Student: The target is a bacterial 3-methylmercaptopropionyl-CoA ligase.

Target sequence: MRLEVMDDEGRILARGERGEIVLRGGLVMAGYYNNEAATREASTFGWHHTGDIGVIDEDGFVYIVDRKKDMIIYGGFNVFPSEVEQVLWSHPAVQDCAVIGVPDGKWGEAVKAVVELKPGANATADELIHLAKDKLGGVKAPKSVDFIAALPRSPVGKVLKKTLREPYWAGRERKI

Starting minibinder: SSSRIARKARRAFRQFLRFRGPFSPEERAFGEAELEREIAARLRGEPVESPFAVLLAKVLASRQ

A model of the two together, with the target as the first chain:
Amino acid sequence: MRLEVMDDEGRILARGERGEIVLRGGLVMAGYYNNEAATREASTFGWHHTGDIGVIDEDGFVYIVDRKKDMIIYGGFNVFPSEVEQVLWSHPAVQDCAVIGVPDGKWGEAVKAVVELKPGANATADELIHLAKDKLGGVKAPKSVDFIAALPRSPVGKVLKKTLREPYWAGRERKI
Amino acid sequence: SSSRIARKARRAFRQFLRFRGPFSPEERAFGEAELEREIAARLRGEPVESPFAVLLAKVLASRQ
């Protein structure tokens, strides 16, 4: 069994780089042989595309960091919500956040952060945008920040990004 | 360090459970057994397959 991370061009990425987790090997092929629909949707012979974004560390451990469907395509650049979220979590006023793609007439999608502040804490959208620009550069930084009293979560505590995106995408089709 | 390898393996497993959960008791038991096999193999310096790749493929295929 072989596990790698792959970019949108089908290239295998180096350790430490974010990309789609892909699998190859006899056990993977046997599982997909029994599920024709999933086999047909896997776009590359011998590689199963998991739909998860991950990173492989220097010891070969795999970490799943985003769902591919939550990845933001900003003017042809892939922006990974988890990378932006980690920076925003470093701000002392931030309790939690979720980074999503919203429609943009010029770029296709734009990066938006939805931020839950700690009780009694204050931060401005500009503070958070500048923090993200300092750490990640202008492409990855949010173009806008909204504040919310509580992020919507599943029963197991996972932030429901589809719920956050829905108002922006009503009547539109999201290409990812 | 042997404790570093075990910590990283368990961290990766906990992250997987959180990210892709909920899992059935059978799925968790399978994953825990594969995690302990991975830790033991790495501590002995032996080749190890990625048992989480097998679980991930089965879970993702079964849920689509």

All structures and binding effects here are predicted, not measured.

In the first trial, binder Gln15 touches target Tyr63 and hydrogen-bonds to Ile64's backbone, while binder Phe19 lies along target Ile64 through Arg67. Should I expect Q15D with F19Q, both in helix 1, to boost binding?

Tutor: No, expect a decline. No reliable pose emerges. Losing the aromatic ring may hurt, but the replacements can't be judged separately.

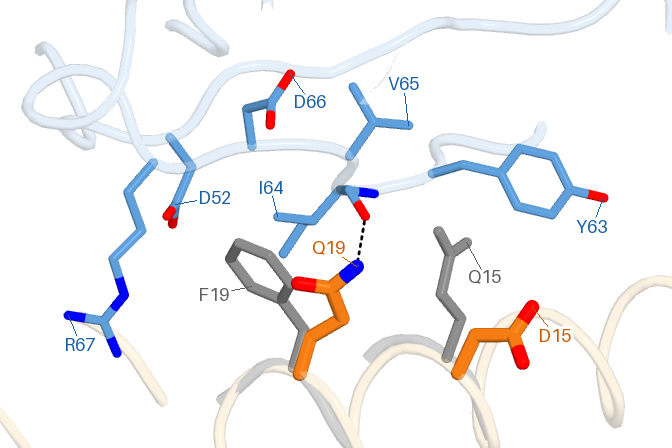
Q15D and F19Q near target Tyr63 through Arg67, with old side chains gray, new ones orange and target residues blue. These views use one predicted model apiece and draw its polar contacts as dashes; the text goes by what most predictions agree on, which may be fewer bonds.

Student: Binder Arg11 touches target Tyr63; binder Arg42, in helix 2, meets target Phe61 and hydrogen-bonds to Asp59's backbone. Does the R11D, R42L variant bind less well than the start?

Tutor: Yes, far less well, by prediction. Its placement is uncertain; shedding positive charge beside an acidic patch may be responsible.

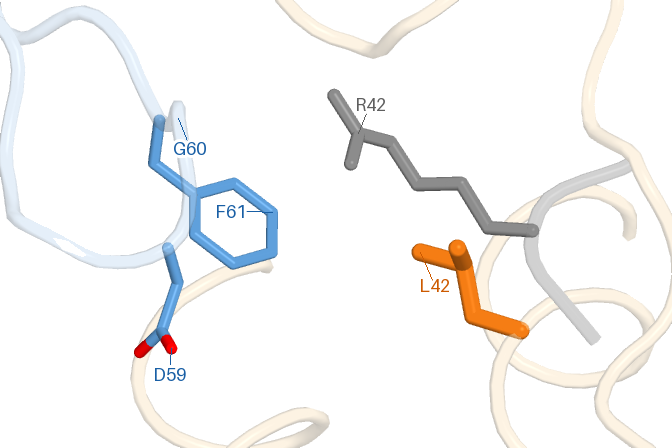
R42L beside target Asp59 and Phe61.

Student: Binder Ala9 rests on target Phe61, and the binder's loop residue Gly21 grazes target Lys158. Would A9V with G21V make the binder better?

Tutor: Probably not; it looks far worse, with no dependable pose. Valine might crowd the ring or restrict the loop.

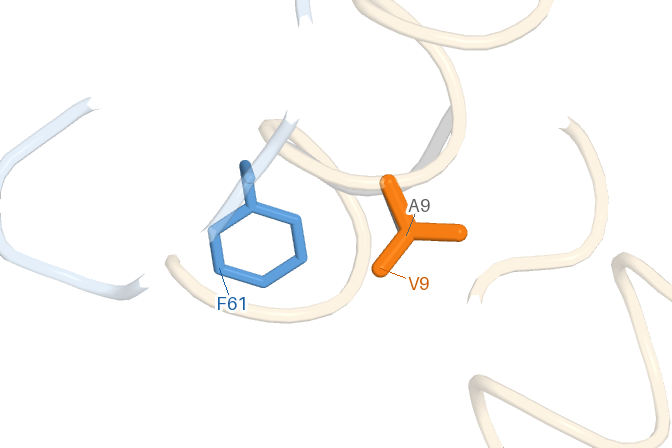
A9V beside target Phe61.

Student: Binder Arg20 forms a salt bridge with target Asp52, near positive Arg67; binder Ala61 has no lasting contact. Does R20N with A61E weaken the interaction?

Tutor: Yes, the predicted interaction weakens greatly. No clear pose shows why, though the salt bridge or added negative charge could matter.

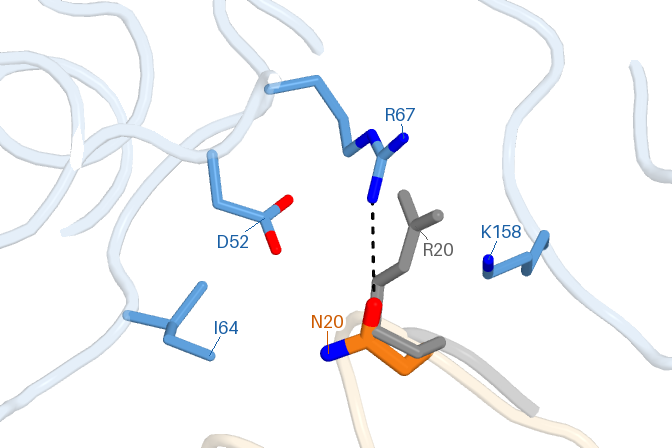
R20N near target Asp52 and Arg67.

Student: Q15M, R20F and L60R replace the binder's polar partners for target Ile64 and Asp52, plus a leucine without steady contact. Does this variant bind more tightly than the start?

Tutor: No, it is expected to bind far less tightly. The pose is unresolved; phenylalanine plausibly suits those charged surroundings poorly.

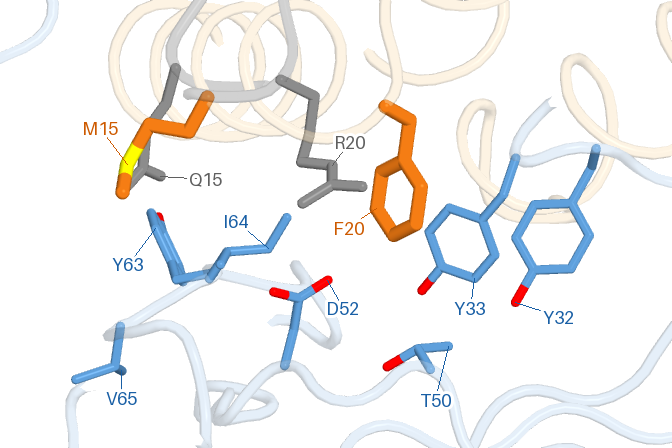
Q15M and R20F near target Asp52, Tyr63 and Ile64.

Student: Binder Ala9 meets target Phe61, and binder Ala53, in helix 3, meets target Leu23. Do A9V, A53S and A61N reduce affinity?

Tutor: Yes, predicted affinity falls, without a trustworthy pose. Those hydrophobic contacts may prefer small, nonpolar alanines.

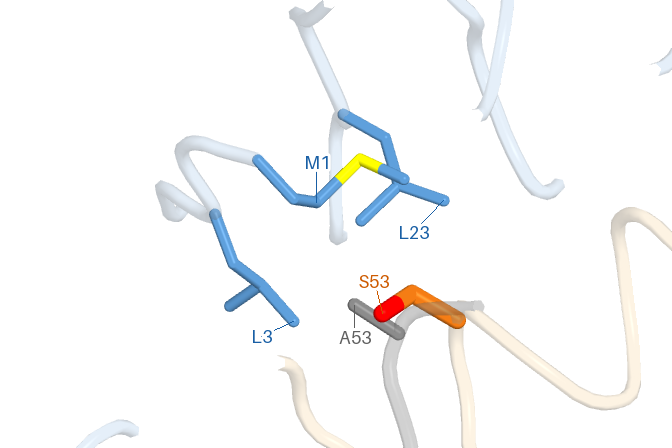
A53S near target Met1, Leu3 and Leu23.

Student: Should I expect a boost from R42E with L60K, changing the arginine at target Asp59 and that unengaged leucine?

Tutor: No, expect a steep decline, so the start remains the best design so far. The pose is uncertain, but glutamate could repel target Asp59.

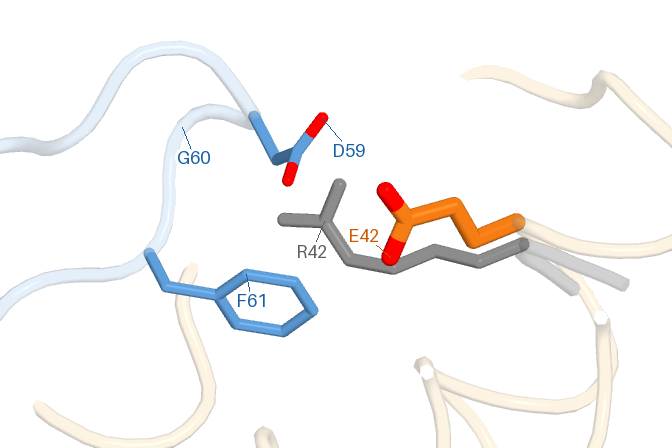
R42E, overlaid on the earlier pose, near target Asp59 and Phe61.

Student: The binder's loop residue Glu49 brushes target Met1; binder Pro51 has no stable contact. Does the E49D, P51A variant bind less well?

Tutor: No, it is predicted to bind better, and both replacements carry forward. Binder Asp49 now rests against target Met1, perhaps because a shorter side chain fits more easily. Binder Ala51 remains unengaged.

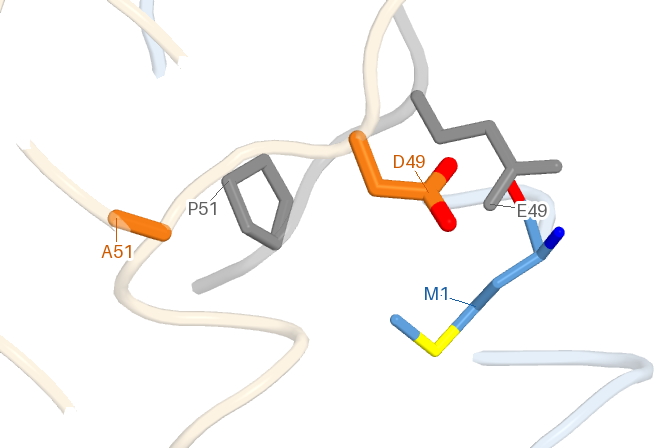
E49D and P51A with target Met1.

Student: Binder Phe52, in helix 3, sits against target Leu3 and Val62. Would F52Y make the binder better?

Tutor: Probably, yes, and it is kept. Tyrosine retains those contacts, reaches target Ile21 and hydrogen-bonds to target Thr50 and Asp52. Contacts also shift elsewhere, but the likely benefit is a hydroxyl that satisfies the polar edge of a hydrophobic patch.

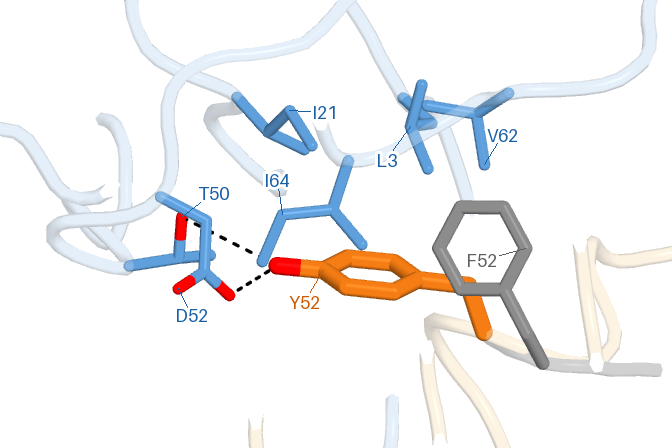
F52Y among target Leu3, Ile21, Thr50, Asp52 and Val62.

Student: Binder Ala12 touches target Tyr63, and binder Arg20 still pairs with target Asp52. Does A12G with R20N weaken the interaction?

Tutor: No, the modelled interaction tightens, and both stay. Binder Gly12 only skims target Val62 and Tyr63, while binder Asn20 hydrogen-bonds to target Asp52 and Arg67, plausibly relieving repulsion between arginines. R20N fared badly alongside A61E, so its partner or background seems to matter.

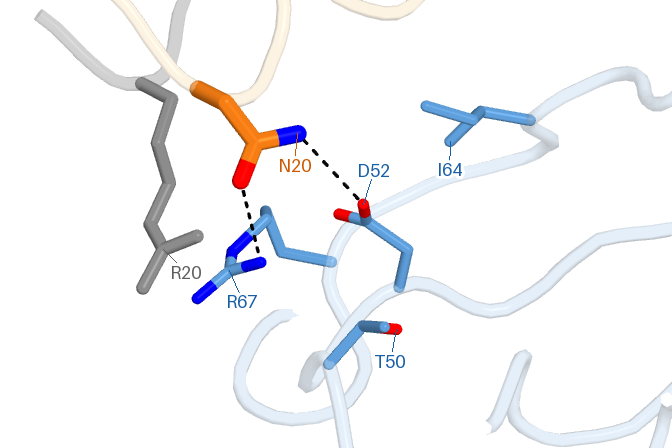
R20N near target Thr50, Asp52 and Arg67.

Student: The binder's loop residue Pro22 leans on target Val156. Does the P22K variant bind more tightly than the best design so far?

Tutor: No, less tightly, by prediction. Lysine hardly reaches that valine, and binder Asp49 loses its packing against target Met1. Proline's rigid, nonpolar ring probably fits better.

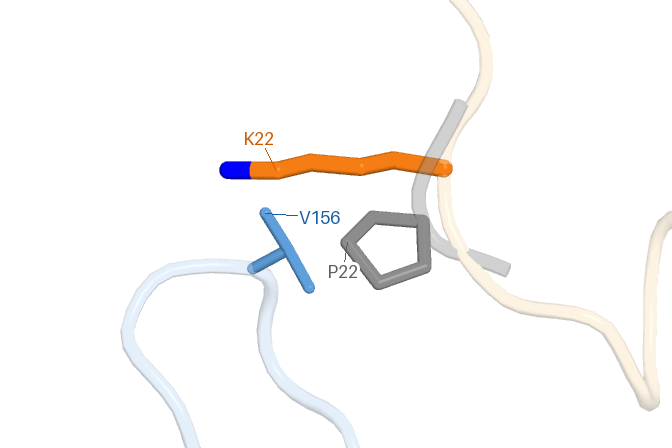
P22K beside target Val156.

Student: Binder Asp49 touches target Met1 and hydrogen-bonds to its backbone. Does D49E reduce affinity?

Tutor: Yes, computed affinity drops. Glutamate makes the same contacts, so they don't explain it, but the reversal suggests aspartate contributed to the earlier gain.

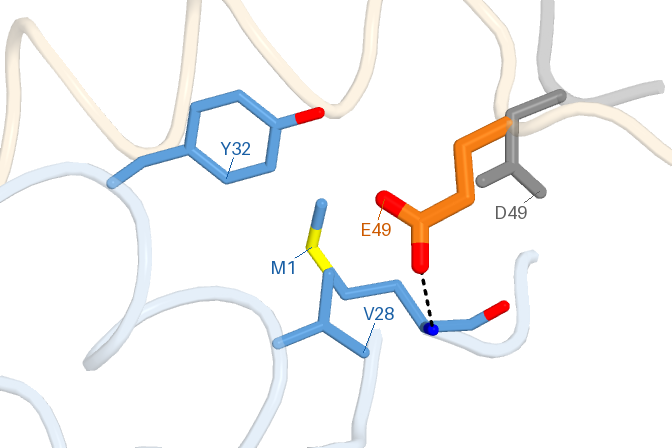
D49E near target Met1, Val28 and Tyr32.

Student: Binder Gln15 contacts target Tyr63 and Ile64, binder Ser50 grazes target Leu3 and Val62, and binder Val54 touches target Met1. Should I expect Q15L, S50T and V54R to boost binding?

Tutor: Yes, a boost is likely, and all three carry forward. The leucine keeps only target Tyr63, giving up a backbone hydrogen bond; the threonine's contacts stay faint, and the arginine still meets target Met1. These contacts offer no clear explanation, and no replacement earns individual credit.

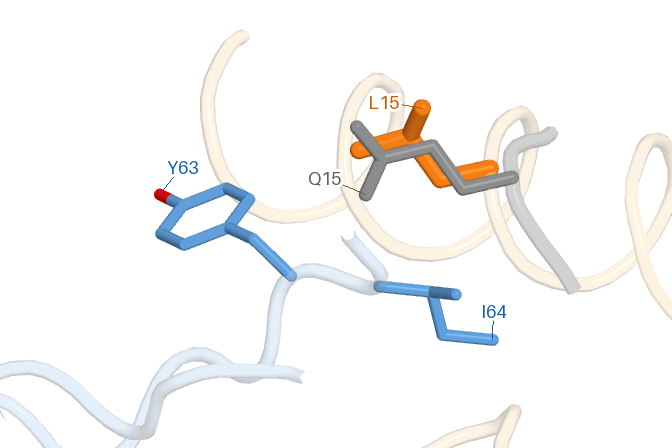
Q15L beside target Tyr63 and Ile64.

Student: Binder Asp49 holds target Met1, while binder Ser62 has no consistent partner. Does the D49A, S62Y variant bind less well?

Tutor: Yes, predicted binding is far weaker, with no convincing pose. Losing the aspartate may be costly, though the tyrosine could contribute.

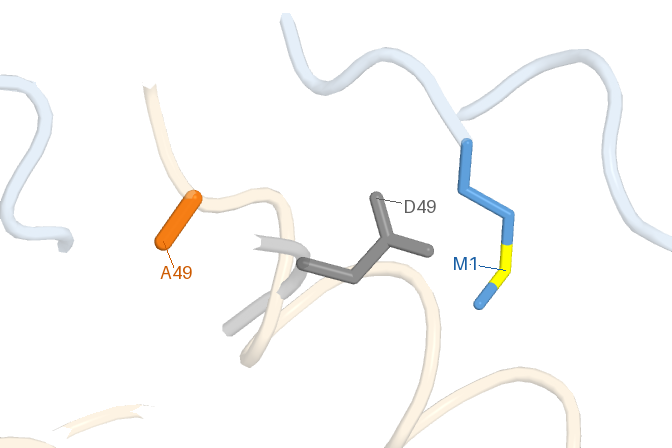
D49A, overlaid on the earlier pose, beside target Met1.

Student: Binder Asn20 hydrogen-bonds to target Asp52 and Arg67. Would N20Y make the binder better?

Tutor: Probably not; it looks far worse. Both bonds vanish, and helix 3 loses contacts with target Met1 and Leu3. Like phenylalanine earlier, a bulky ring seems ill-suited to this polar site.

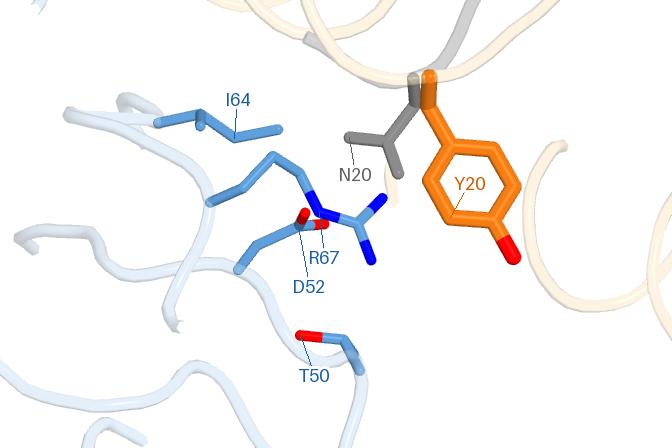
N20Y near target Asp52 and Arg67.

Student: Binder Pro22 meets target Val156, and binder Thr50 brushes target Leu3, Gly60 and Val62. Does P22L with T50Y weaken the interaction?

Tutor: Yes, the predicted interaction weakens sharply. The leucine meets target Lys158, while the tyrosine presses against target Leu3, Phe61 and Val62 and hydrogen-bonds to Gly60's backbone. But the binder shifts: its Lys8 loses target Asp59 and Phe61, and its Arg11 loses target Tyr63. The new contacts apparently cost more valuable ones.

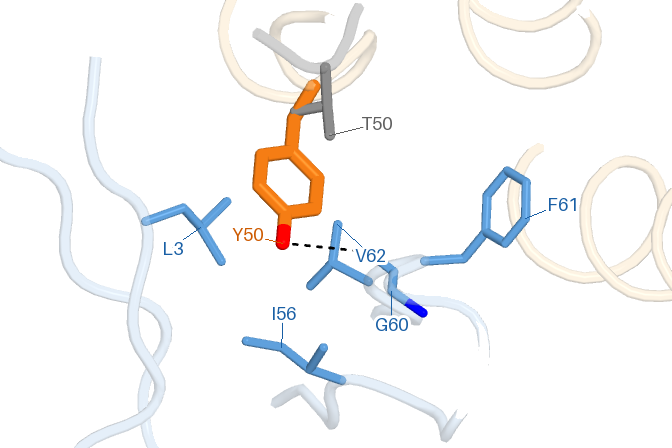
T50Y near target Leu3, Gly60, Phe61 and Val62.

Student: Binder Arg42 lies on target Phe61 and hydrogen-bonds to the backbone of target Asp59 and Gly60. Does R42E alone give tighter binding?

Tutor: No, expect far weaker binding, with no settled pose. Glutamate cannot donate those hydrogen bonds, and neither can the leucine tried earlier, which may explain why arginine is favored.

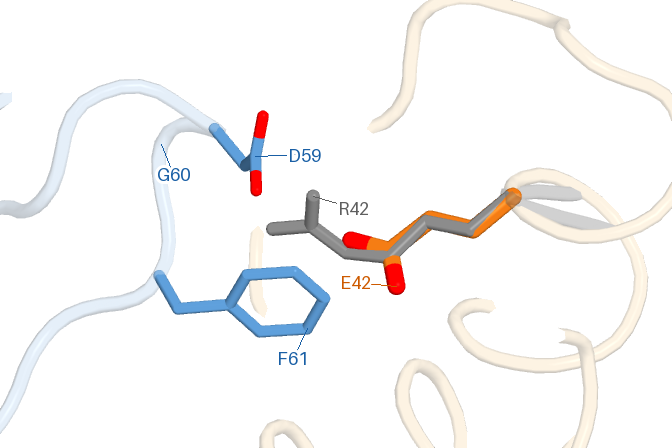
R42E, overlaid on the earlier pose, near target Asp59, Gly60 and Phe61.

Student: Which design is best overall?

Tutor: The one carrying A12G, Q15L, R20N, E49D, S50T, P51A, F52Y and V54R, predicted to bind far better than the start.

Final sequence: SSSRIARKARRGFRLFLRFNGPFSPEERAFGEAELEREIAARLRGEPVDTAYARLLAKVLASRQ

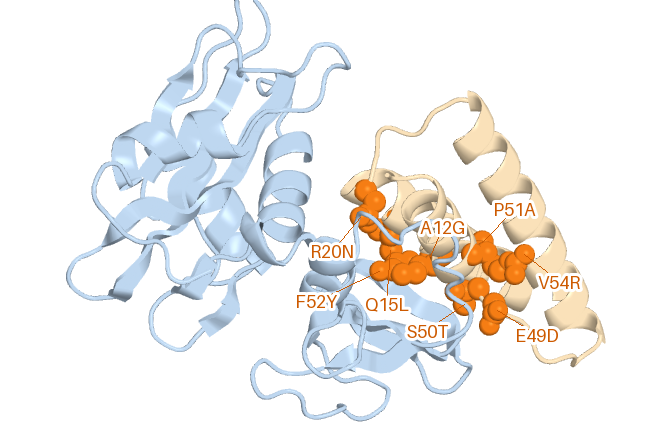
The final complex, with the target pale blue, the binder pale orange and changed side chains as orange spheres.

Student: What does this target want from a binder?

Tutor: The predictions favor positive side chains around target Asp57 and Asp59: binder Arg4 and Lys8 for salt bridges, and Arg42 for backbone hydrogen bonds. They favor nonpolar cover along target Phe61 through Arg67, from binder Ile5, Ala9, Leu15, Phe16 and Phe19, though none is tested alone.

Single replacements support the binder's Tyr52 for combined packing and hydrogen bonding, compact polar Asn20 between opposite charges, Asp49 at target Met1, and Pro22 at target Val156. The predictions argue against an acid at binder position 42, an aromatic ring at 20, and, less certainly, extra bulk at 9 or 50.